The target is an HTH asnC-type domain-containing protein from Actinomycetes.

Target sequence: MVALDETDRAILEELRQDARASMTAIADAVHISRAGAHARIKRLTDTGVITGYTVRTDPVLLGHHASAYVTLAIEQATWQAVSERLRSIPEIEHMALVGGDFDVILLVRANDARDLRRIVLEDIQAIPSIRSTRTTLIFEDYPRN

Starting antibody Fv, numbered sequentially along each chain: VH: QVQLQESGPGLVKPSETLSLTCTVSGFSVSDNVWHWVRQAPGKGLEWLGVILPDGSAEYNTPFTSRLTISVDTSKNQFSLKLSSVTAADTAVYYCARYYLSSLDHWGQGTLVTVSS VL: EIVLTQSPDFQSVTPKEKVTITCRASQSLEKRLHWYQQKPDQSPKLLIKHISTLESGIPSRFSGSGSGTDFTLTINSLEAEDAATYYCQQTYYSELTFGQGTKLEIK

A model of the two together, with the target as the first chain:
């Protein structure tokens, strides 16, 4: 079990604000030595608290002009098989097993509405054990910074 | 144990309609996605179109005015009709199943020759 | 429209050698690039899906790699039965396209 202290959390917050921050800038911001900051970041990475670094992107500028949430109802006890097949669909950005009126929610990003329809009908609905799907178009995203 | 088999006339006269049927066993035709692909002698593969589970079809752009793809659920078959054929439509015609991004099952193919 | 250009068009090869076939796409395909084998007088057969995943029953001497616009099919130790035409194919857009094909013959 990894225990995080206040300095670890402050380092993570500095990296969340600017992942390109220098070791010096991080150390100064959290009031420790450069060597101390380096050792903590290495430990956070080695223990899996930091899983990687990425960039934030605009889906439209990447060419994804149609996005939707797709909700699924699936047959009981079929999630392992369904999830394996869903993972092979590149346009699914995120998927979650959920509670409520349906079983699964997907975030799907496609080139355009024609391709979105194709992915739902050809790839998703063709999976055995999916009882129903519902597609809700996304007009604007509001991601957290 | 999925099997797809094309059938239809091997010879069609110019300006007439080419009509082919794909008979499916091992899967329900109404629950799957089906494609037609052709290959002119000595040439590469050319995608023609698809029929989706909701009965809608999409066609490769050059064929939109001449091509119809349809399903007969009672016989577990899907079909292709290509109107106003010319010698350029001489090819081996294949039916295929699309599953999770690729064409995983293909029929044996049937040669159709367009000649007077 | 996505154009797939294969190289070479034709290659005469010796058994047991390593063979490499390339496919270049006019646009990024992400993972929607697949490889098919067509032996003489036979229908195409799916070999590799999503760039690198071997279809069930395909020998491990076949492998696929690449990303973006540049993709490669490799046969690590060619066997006589591998004499065939190989096609790449994309399903990134709804209008599917194939590469022009690469024919392998045995010397």
């Amino acid at each position: 079990m990894v225990a995080l202290d206040e300095t670890d959390r402050a380092i993570l917050e500095e990296l969340r604000q600017d992942a390109r921050a220098s070791m010096t800038a991080i150390a100064d911001a959290v009031h420790i030595s450069r060597a101390g900051a380096h050792a903590r970041i290495k430990r956070l990475t080695d223990t899996g608290v930091i899983t990687g670094y990425t960039v934030r992107t605009d889906p439209v500028l990447l060419g994804h002009h149609a996005s939707a949430y797709v909700t699924l109802a699936i047959e009981q006890a079929t999630w392992q098989a369904v999830s394996e097949r869903l993972r092979s669909i590149p346009e699914i950005e995120h998927m979650a097993l959920v509670g409520g009126d349906f079983d699964v929610i997907l975030l799907v990003r496609a080139n355009d509405a024609r391709d979105l329809r194709r992915i739902v009908l050809e790839d998703i609905q063709a999976i055995p054990s999916i009882r129903s799907t519902r597609t809700t178009l996304i007009f604007e995203d509001y991601p957290r910074n | 144990q999925v099997q797809l088999q094309e059938s239809g006339p091997g010879l069609v006269k110019p300006s007439e309609t080419l009509s082919l049927t794909c008979t499916v066993s091992g899967f329900s035709v109404s629950d799957n996605v089906w494609h037609w692909v052709r290959q002119a002698p000595g040439k590469g593969l050319e995608w023609l179109g698809v029929i989706l589970p909701d009965g809608s079809a999409e066609y490769n752009t050059p064929f939109t005015s001449r091509l119809t793809i349809s399903v007969d659920t009672s016989k577990n078959q899907f079909s292709l009709k290509l109107s106003s054929v010319t010698a350029a439509d001489t090819a081996v015609y294949y039916c295929a199943r699309y599953y999770l991004s690729s064409l995983d099952h293909w029929g044996q193919g049937t040669l159709v020759t367009v000649s007077s | 429209e996505i154009v797939l250009t294969q190289s070479p068009d034709f290659q005469s090869v010796t058994p047991k050698e390593k063979v490499t076939i390339t496919c270049r796409a006019s646009q990024s395909l992400e993972k929607r690039l697949h490889w098919y084998q067509q032996k003489p007088d036979q229908s195409p057969k799916l070999l590799i899906k999503h760039i690198s995943t071997l279809e069930s029953g395909i020998p491990s001497r076949f492998s696929g790699s690449g990303s973006g616009t540049d993709f490669t099919l490799t046969i690590n130790s060619l066997e006589a039965e591998d004499a065939a035409t190989y096609y790449c194919q994309q399903t990134y857009y709804s209008e599917l396209t194939f590469g022009q094909g690469t024919k392998l013959e045995i010397k």

All structures and changes in binding described here were computed, and none was checked by experiment.

## Design 1: H:p.Leu52Phe

In CDR-H2, H:Leu52 rested against the target's Leu121 and Glu122 (only antibody residues carry a prefix, H: for heavy and L: for light). Its mutation to phenylalanine was disfavored by the calculation. No reliable binding mode emerged, so the new contacts were unknown, but a rigid ring may have been too bulky for the space leucine filled. The starting antibody remained the working design.

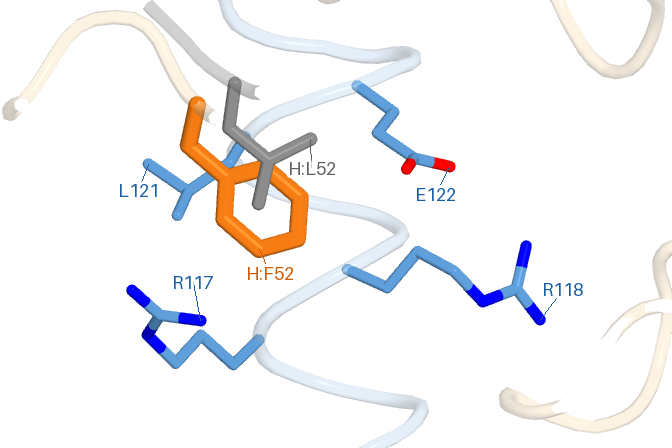
H:p.Leu52Phe, with the old side chain in gray, the new one in orange and target residues Arg117, Arg118, Leu121 and Glu122 in blue. These views use one predicted model apiece and draw its polar contacts as dashes; some don't hold up in repeat predictions, and the text doesn't count them.

## Design 2: H:p.Glu58Asp

H:Glu58, also in CDR-H2, formed salt bridges with target Arg114 and Arg117. Shortening it to aspartate left predicted binding about the same, and the mutation was not kept. H:Asp58 still paired with Arg114 but no longer reached Arg117. Elsewhere, L:Ser94 gained contacts with Arg114 and Asp115 while H:Leu100 lost touch with Ile89, so the changes may have roughly cancelled.

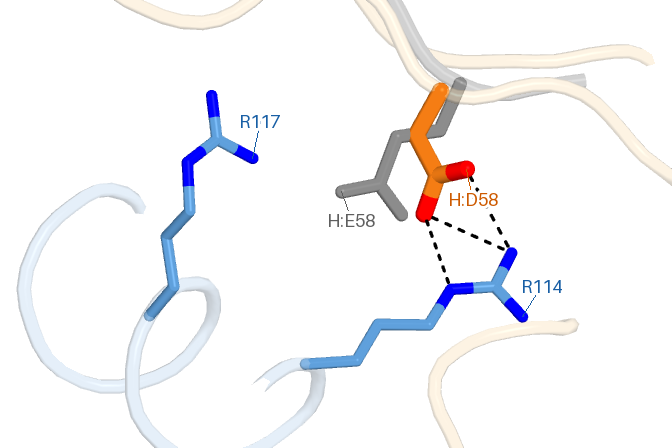
H:p.Glu58Asp beside target Arg114 and Arg117.

## Design 3: L:p.Glu95Asp

The same shortening was applied in CDR-L3 to L:Glu95, which had no steady contact with the target. The result was a predicted gain, and this became the working design.

L:Asp95 formed a salt bridge with Arg114, and neighboring L:Ser94 added packing against that arginine and a hydrogen bond to Asp115. H:Tyr99 lost its contact with Ala126, and L:Tyr92 its hydrogen bond to Asn111. Since the charge was unchanged, the benefit probably came from where the shorter side chain placed its carboxylate.

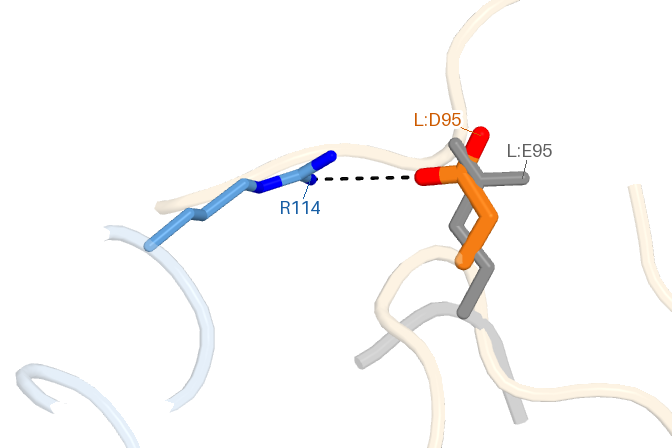
L:p.Glu95Asp with target Arg114.

## Design 4: L:p.Arg32Thr

L:Arg32 in CDR-L1 lay against target Pro90 and Glu91 and made salt bridges with Glu91 and Asp123, although it also sat near the like charge of Arg118. Threonine in its place gave a far poorer predicted binder and was dropped. The complex could not be modelled with confidence. A short, neutral side chain presumably could not span the acidic residues, a cost that outweighed any relief from repulsion.

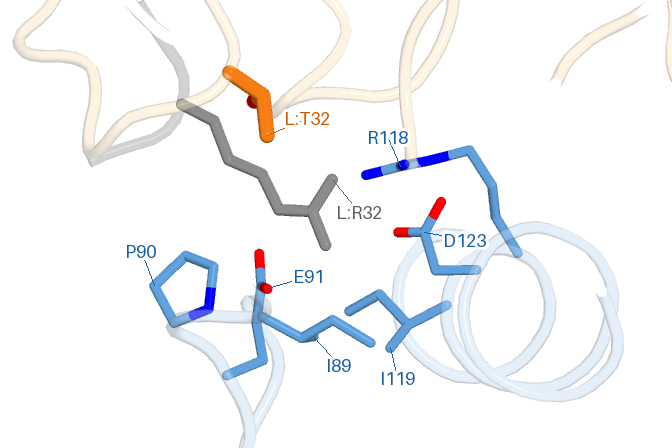
L:p.Arg32Thr among target residues including Pro90, Glu91, Arg118 and Asp123.

## Design 5: H:p.Ser101Asp

Aspartate replaced H:Ser101 of CDR-H3, whose backbone donated a hydrogen bond to target Asp123. The calculation strongly disfavored this mutation, leaving the working design unchanged. There was no dependable pose to inspect, but placing a carboxylate beside Asp123 would plausibly have caused repulsion.

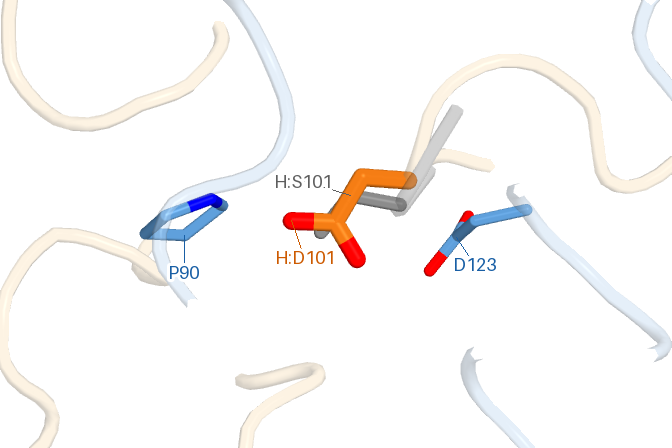
H:p.Ser101Asp laid onto the earlier design's pose, near target Pro90 and Asp123.

## Design 6: L:p.Thr91Val

L:Thr91 in CDR-L3 hydrogen-bonded to target Arg118 through its backbone. Valine, similar in shape but with a methyl in place of the hydroxyl, produced a large predicted loss and was discarded. The variant had no well-defined binding mode. The earlier contacts did not explain the loss, since valine has the same backbone, though the hydroxyl may have helped hold the loop in shape.

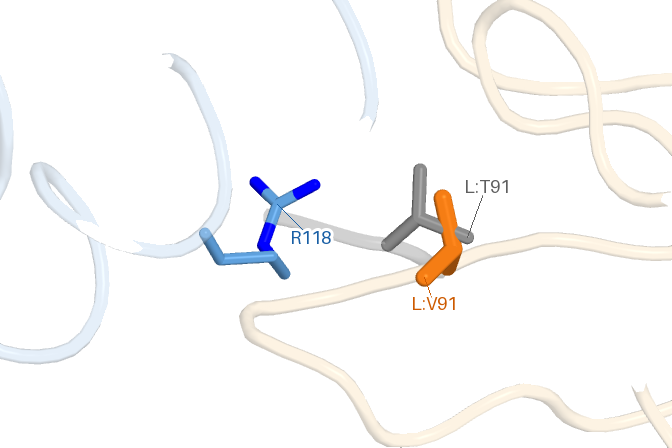
L:p.Thr91Val next to target Arg118.

## Design 7: L:p.Arg32Tyr

L:Arg32, which touched Pro90 and paired with Glu91 and Asp123 on the target, was this time changed to tyrosine. The mutation was expected to hurt binding severely, so arginine stayed. The antibody could not be placed reliably on the target. Neither a small nor a large neutral residue had substituted for arginine, which suggested that its positive charge mattered more than bulk.

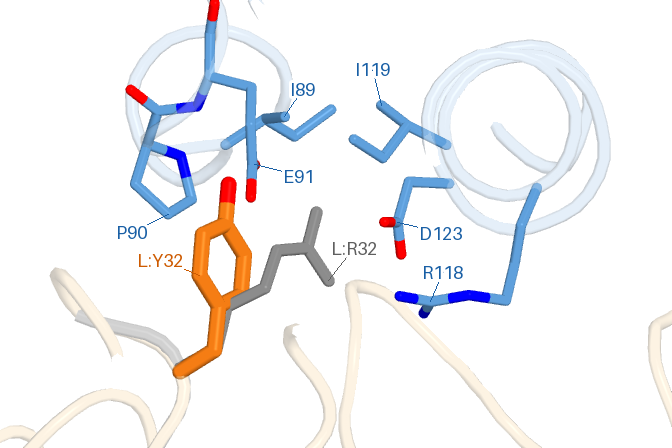
L:p.Arg32Tyr overlaid on the earlier design's pose, with target residues including Pro90, Glu91, Arg118 and Asp123.

## Design 8: L:p.Ser94Asp

In CDR-L3, L:Ser94 leaned on target Arg114 and hydrogen-bonded to Asp115 through both backbone and side chain. Exchanging it for aspartate brought a large predicted loss, and serine was retained. No trustworthy pose was obtained. Although an acid might seem to suit Arg114, it probably replaced a hydrogen-bond donor with a negative charge facing Asp115.

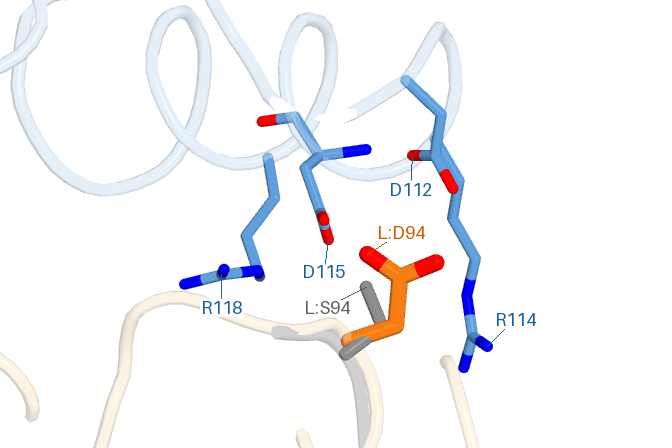
L:p.Ser94Asp placed on the earlier design's pose, beside target Asp112, Arg114, Asp115 and Arg118.

## Design 9: L:p.His50Tyr

L:His50 in CDR-L2 only grazed target Ser88 in the working design. With tyrosine there, the antibody was a poorer predicted binder, and the mutation was set aside.

The larger ring did settle against Ser88 and Pro90. However, H:Tyr98 lost its packing and hydrogen bond with Asp123, while it and H:His35 gained hydrogen bonds to Glu122. The added local contact may have come at the price of a less favorable fit for the heavy chain.

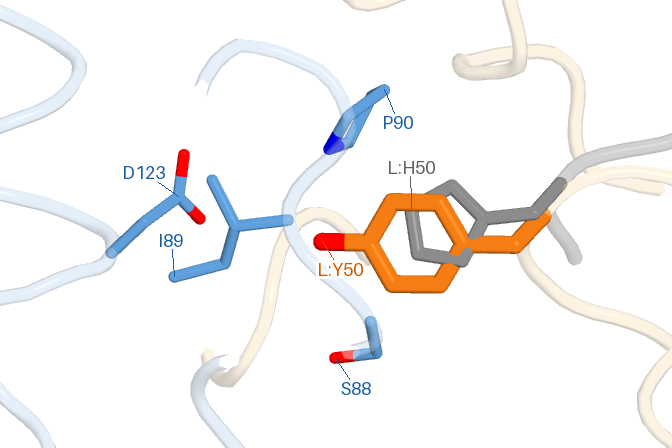
L:p.His50Tyr with target Ser88, Ile89, Pro90 and Asp123.

## Design 10: H:p.Glu58Asp

H:Glu58, still bridging target Arg114 and Arg117, was again shortened to aspartate, now with L:Asp95 present. The calculation favored the mutation, and it joined the working design.

H:Asp58 again kept only the bridge to Arg114. This time the backbones of H:Tyr59 and L:Tyr92 gained hydrogen bonds to Arg114 and Asn111, respectively, while H:Leu100 parted from Ile127 and L:Lys31 from Pro90. The short acids on both chains may have fitted around Arg114 better together. The contrast with design 2 showed how a mutation's predicted effect can depend on its background.

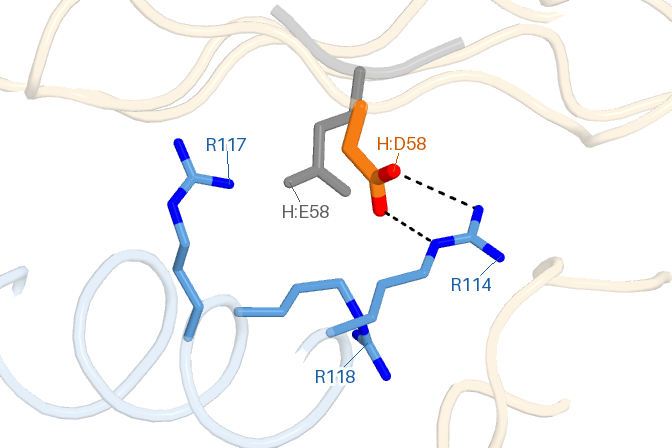
H:p.Glu58Asp with target Arg114, Arg117 and Arg118.

## Design 11: H:p.Ser101Met

Methionine was introduced at H:Ser101, whose contact had been a backbone hydrogen bond to target Asp123. This was expected to help binding and was carried forward. In place of that bond, H:Met101 packed against Ser88, Ile89 and Pro90, while H:Tyr99 lost its hydrogen bond to Arg85. A long, uncharged side chain apparently reached surface that serine could not, without bringing aspartate's negative charge near Asp123.

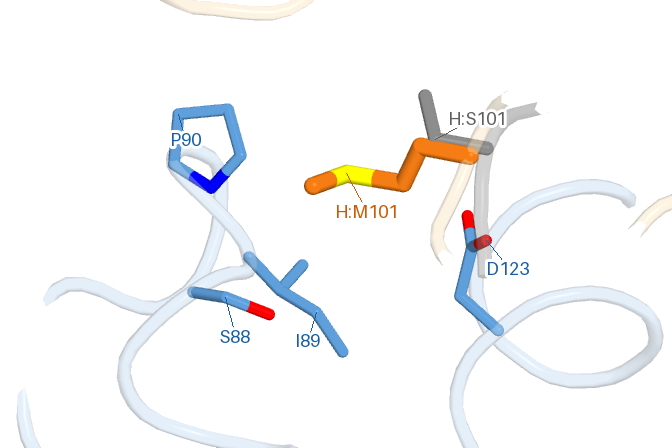
H:p.Ser101Met alongside target Ser88, Ile89, Pro90 and Asp123.

## Design 12: L:p.Ser94Glu

By now L:Ser94 hydrogen-bonded to target Arg118 as well as Asp115, and still touched Arg114. Glutamate at this position was heavily disfavored by the calculation and was not adopted. As with aspartate, the binding mode was uncertain. Extra length did not rescue the acid, consistent with repulsion from Asp115 or with crowding in a site suited to a small hydroxyl.

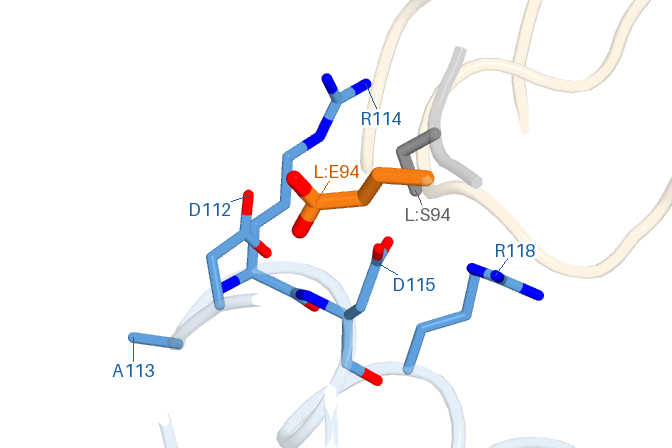
L:p.Ser94Glu superimposed on the earlier design's pose, with target residues including Asp112, Arg114, Asp115 and Arg118.

## Design 13: H:p.Val50Ile

H:Val50 in CDR-H2 made only marginal contact with target Glu122. Enlarging it to isoleucine led to a predicted loss, so valine remained. H:Ile50 pressed against Arg118 and Glu122, and H:Tyr99 regained its hydrogen bond to Arg85. These added contacts did not account for the outcome, although extra hydrocarbon may have been unwelcome among charged side chains.

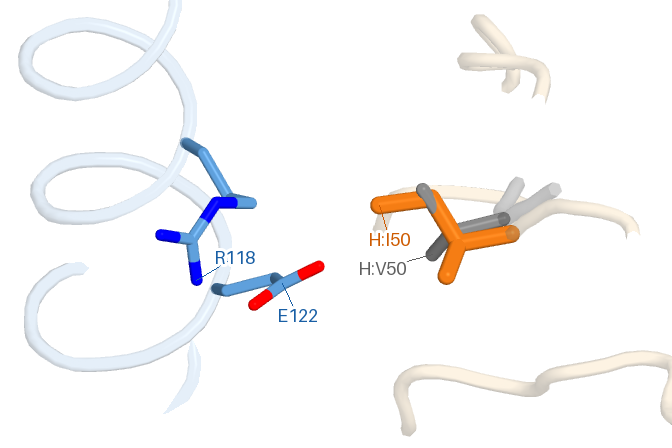
H:p.Val50Ile near target Arg118 and Glu122.

## Design 14: L:p.Asp95Gln

L:Asp95, salt-bridged to target Arg114, was changed to neutral glutamine. The variant was a much poorer predicted binder, and the working design kept its aspartate.

L:Gln95 made no lasting contact. Hydrogen bonds from H:Tyr59 to Arg114 and from H:His35 to Glu122 also disappeared, as did the packing of L:Arg32 against Pro90. New CDR-H3 contacts with Arg85, Ile127 and Pro128 evidently did not compensate. Because glutamate had also failed to engage Arg114, this position seemed to need both negative charge and a short side chain.

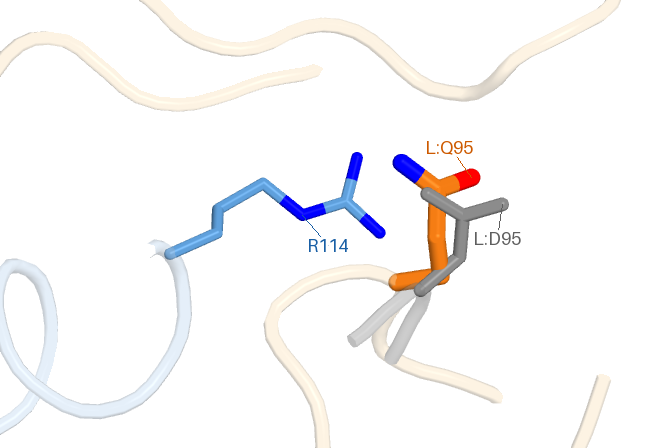
L:p.Asp95Gln beside target Arg114.

## Design 15: H:p.Tyr99Asp

H:Tyr99 in CDR-H3 lay against target Arg85. Replacing it with aspartate yielded a predicted gain, and the mutation entered the working design.

H:Asp99 formed a salt bridge with Arg85, suggesting that charge pairing served this arginine better than aromatic packing. Contacts around Arg118 shifted too and may have contributed: H:Asp58 now packed against it, the positive charge of L:Arg32 was no longer close, and the backbone hydrogen bond from L:Thr91 was lost.

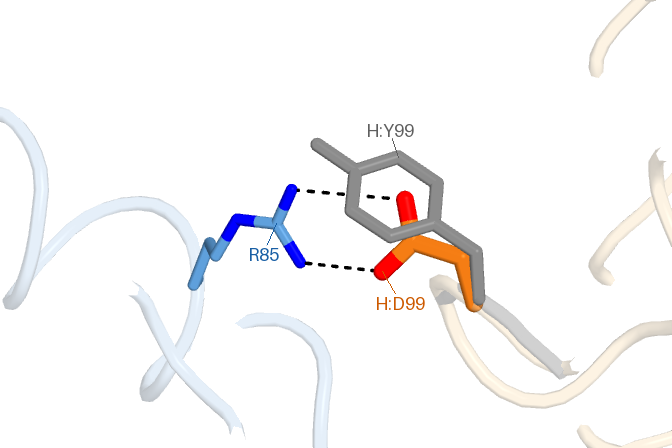
H:p.Tyr99Asp with target Arg85.

## Design 16: H:p.Met101Gln

H:Met101, which covered target Ser88, Ile89 and Pro90, was swapped for glutamine, a polar residue of similar length. Predicted binding was essentially unchanged, and methionine was kept.

H:Gln101 hydrogen-bonded to Ser88 and Asp123 and packed against the latter. H:Leu52 gained contact with Arg118 and L:Tyr92 a hydrogen bond to Asn111, while H:Asp58 lost its packing against Arg114. Polar contacts apparently made up for methionine's packing, implying that reach and neutrality mattered more here than hydrophobicity.

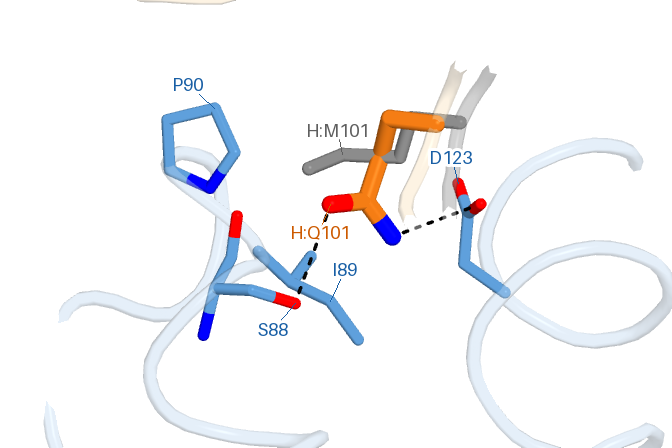
H:p.Met101Gln among target Ser88, Ile89, Pro90 and Asp123.

## The final design and the target's preferences

Design 15 was the best overall and a far better predicted binder than the start. It carried H:p.Glu58Asp + H:p.Tyr99Asp + H:p.Ser101Met + L:p.Glu95Asp, and its interface was modelled with confidence.

Final sequence: VH: QVQLQESGPGLVKPSETLSLTCTVSGFSVSDNVWHWVRQAPGKGLEWLGVILPDGSADYNTPFTSRLTISVDTSKNQFSLKLSSVTAADTAVYYCARYDLMSLDHWGQGTLVTVSS VL: EIVLTQSPDFQSVTPKEKVTITCRASQSLEKRLHWYQQKPDQSPKLLIKHISTLESGIPSRFSGSGSGTDFTLTINSLEAEDAATYYCQQTYYSDLTFGQGTKLEIK

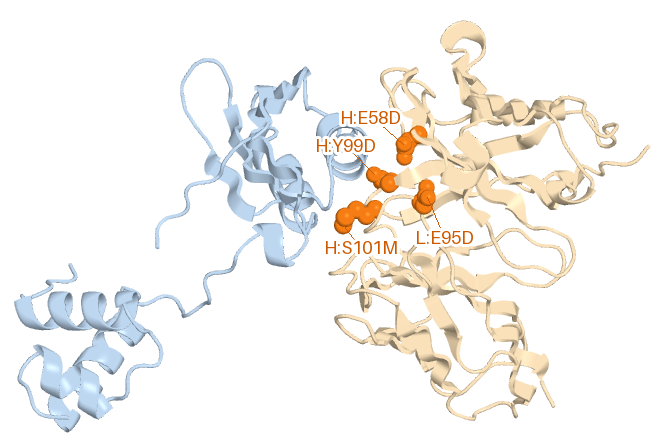
The whole final complex, with the target in pale blue, the antibody in pale orange and side chains that differ from the start as orange spheres.

The predictions favored short acids facing the target's arginines: H:Asp58 at Arg114 and Arg118, L:Asp95 at Arg114, and H:Asp99 at Arg85. The acidic Glu91 and Asp123 were best served by the positive L:Arg32, and Asp115 by the small hydrogen-bond donor L:Ser94. Heavy-chain position 101, near target Ser88 to Pro90, suited a long, neutral side chain, either methionine or glutamine. H:Val33, H:Leu52 and H:Tyr98 supplied packing along target Leu121 to Asp123.

The calculations argued most strongly against acids at H:101 or L:94, beside the target's own aspartates, against removing the charge of L:Arg32 or L:Asp95, and against losing the hydroxyl of L:Thr91. They also disfavored the larger residues tried at H:Val50, H:Leu52 and L:His50, even where contacts were added. Overall, the predicted preference was for charges matched to their immediate neighbors, on side chains of a length that fitted the site.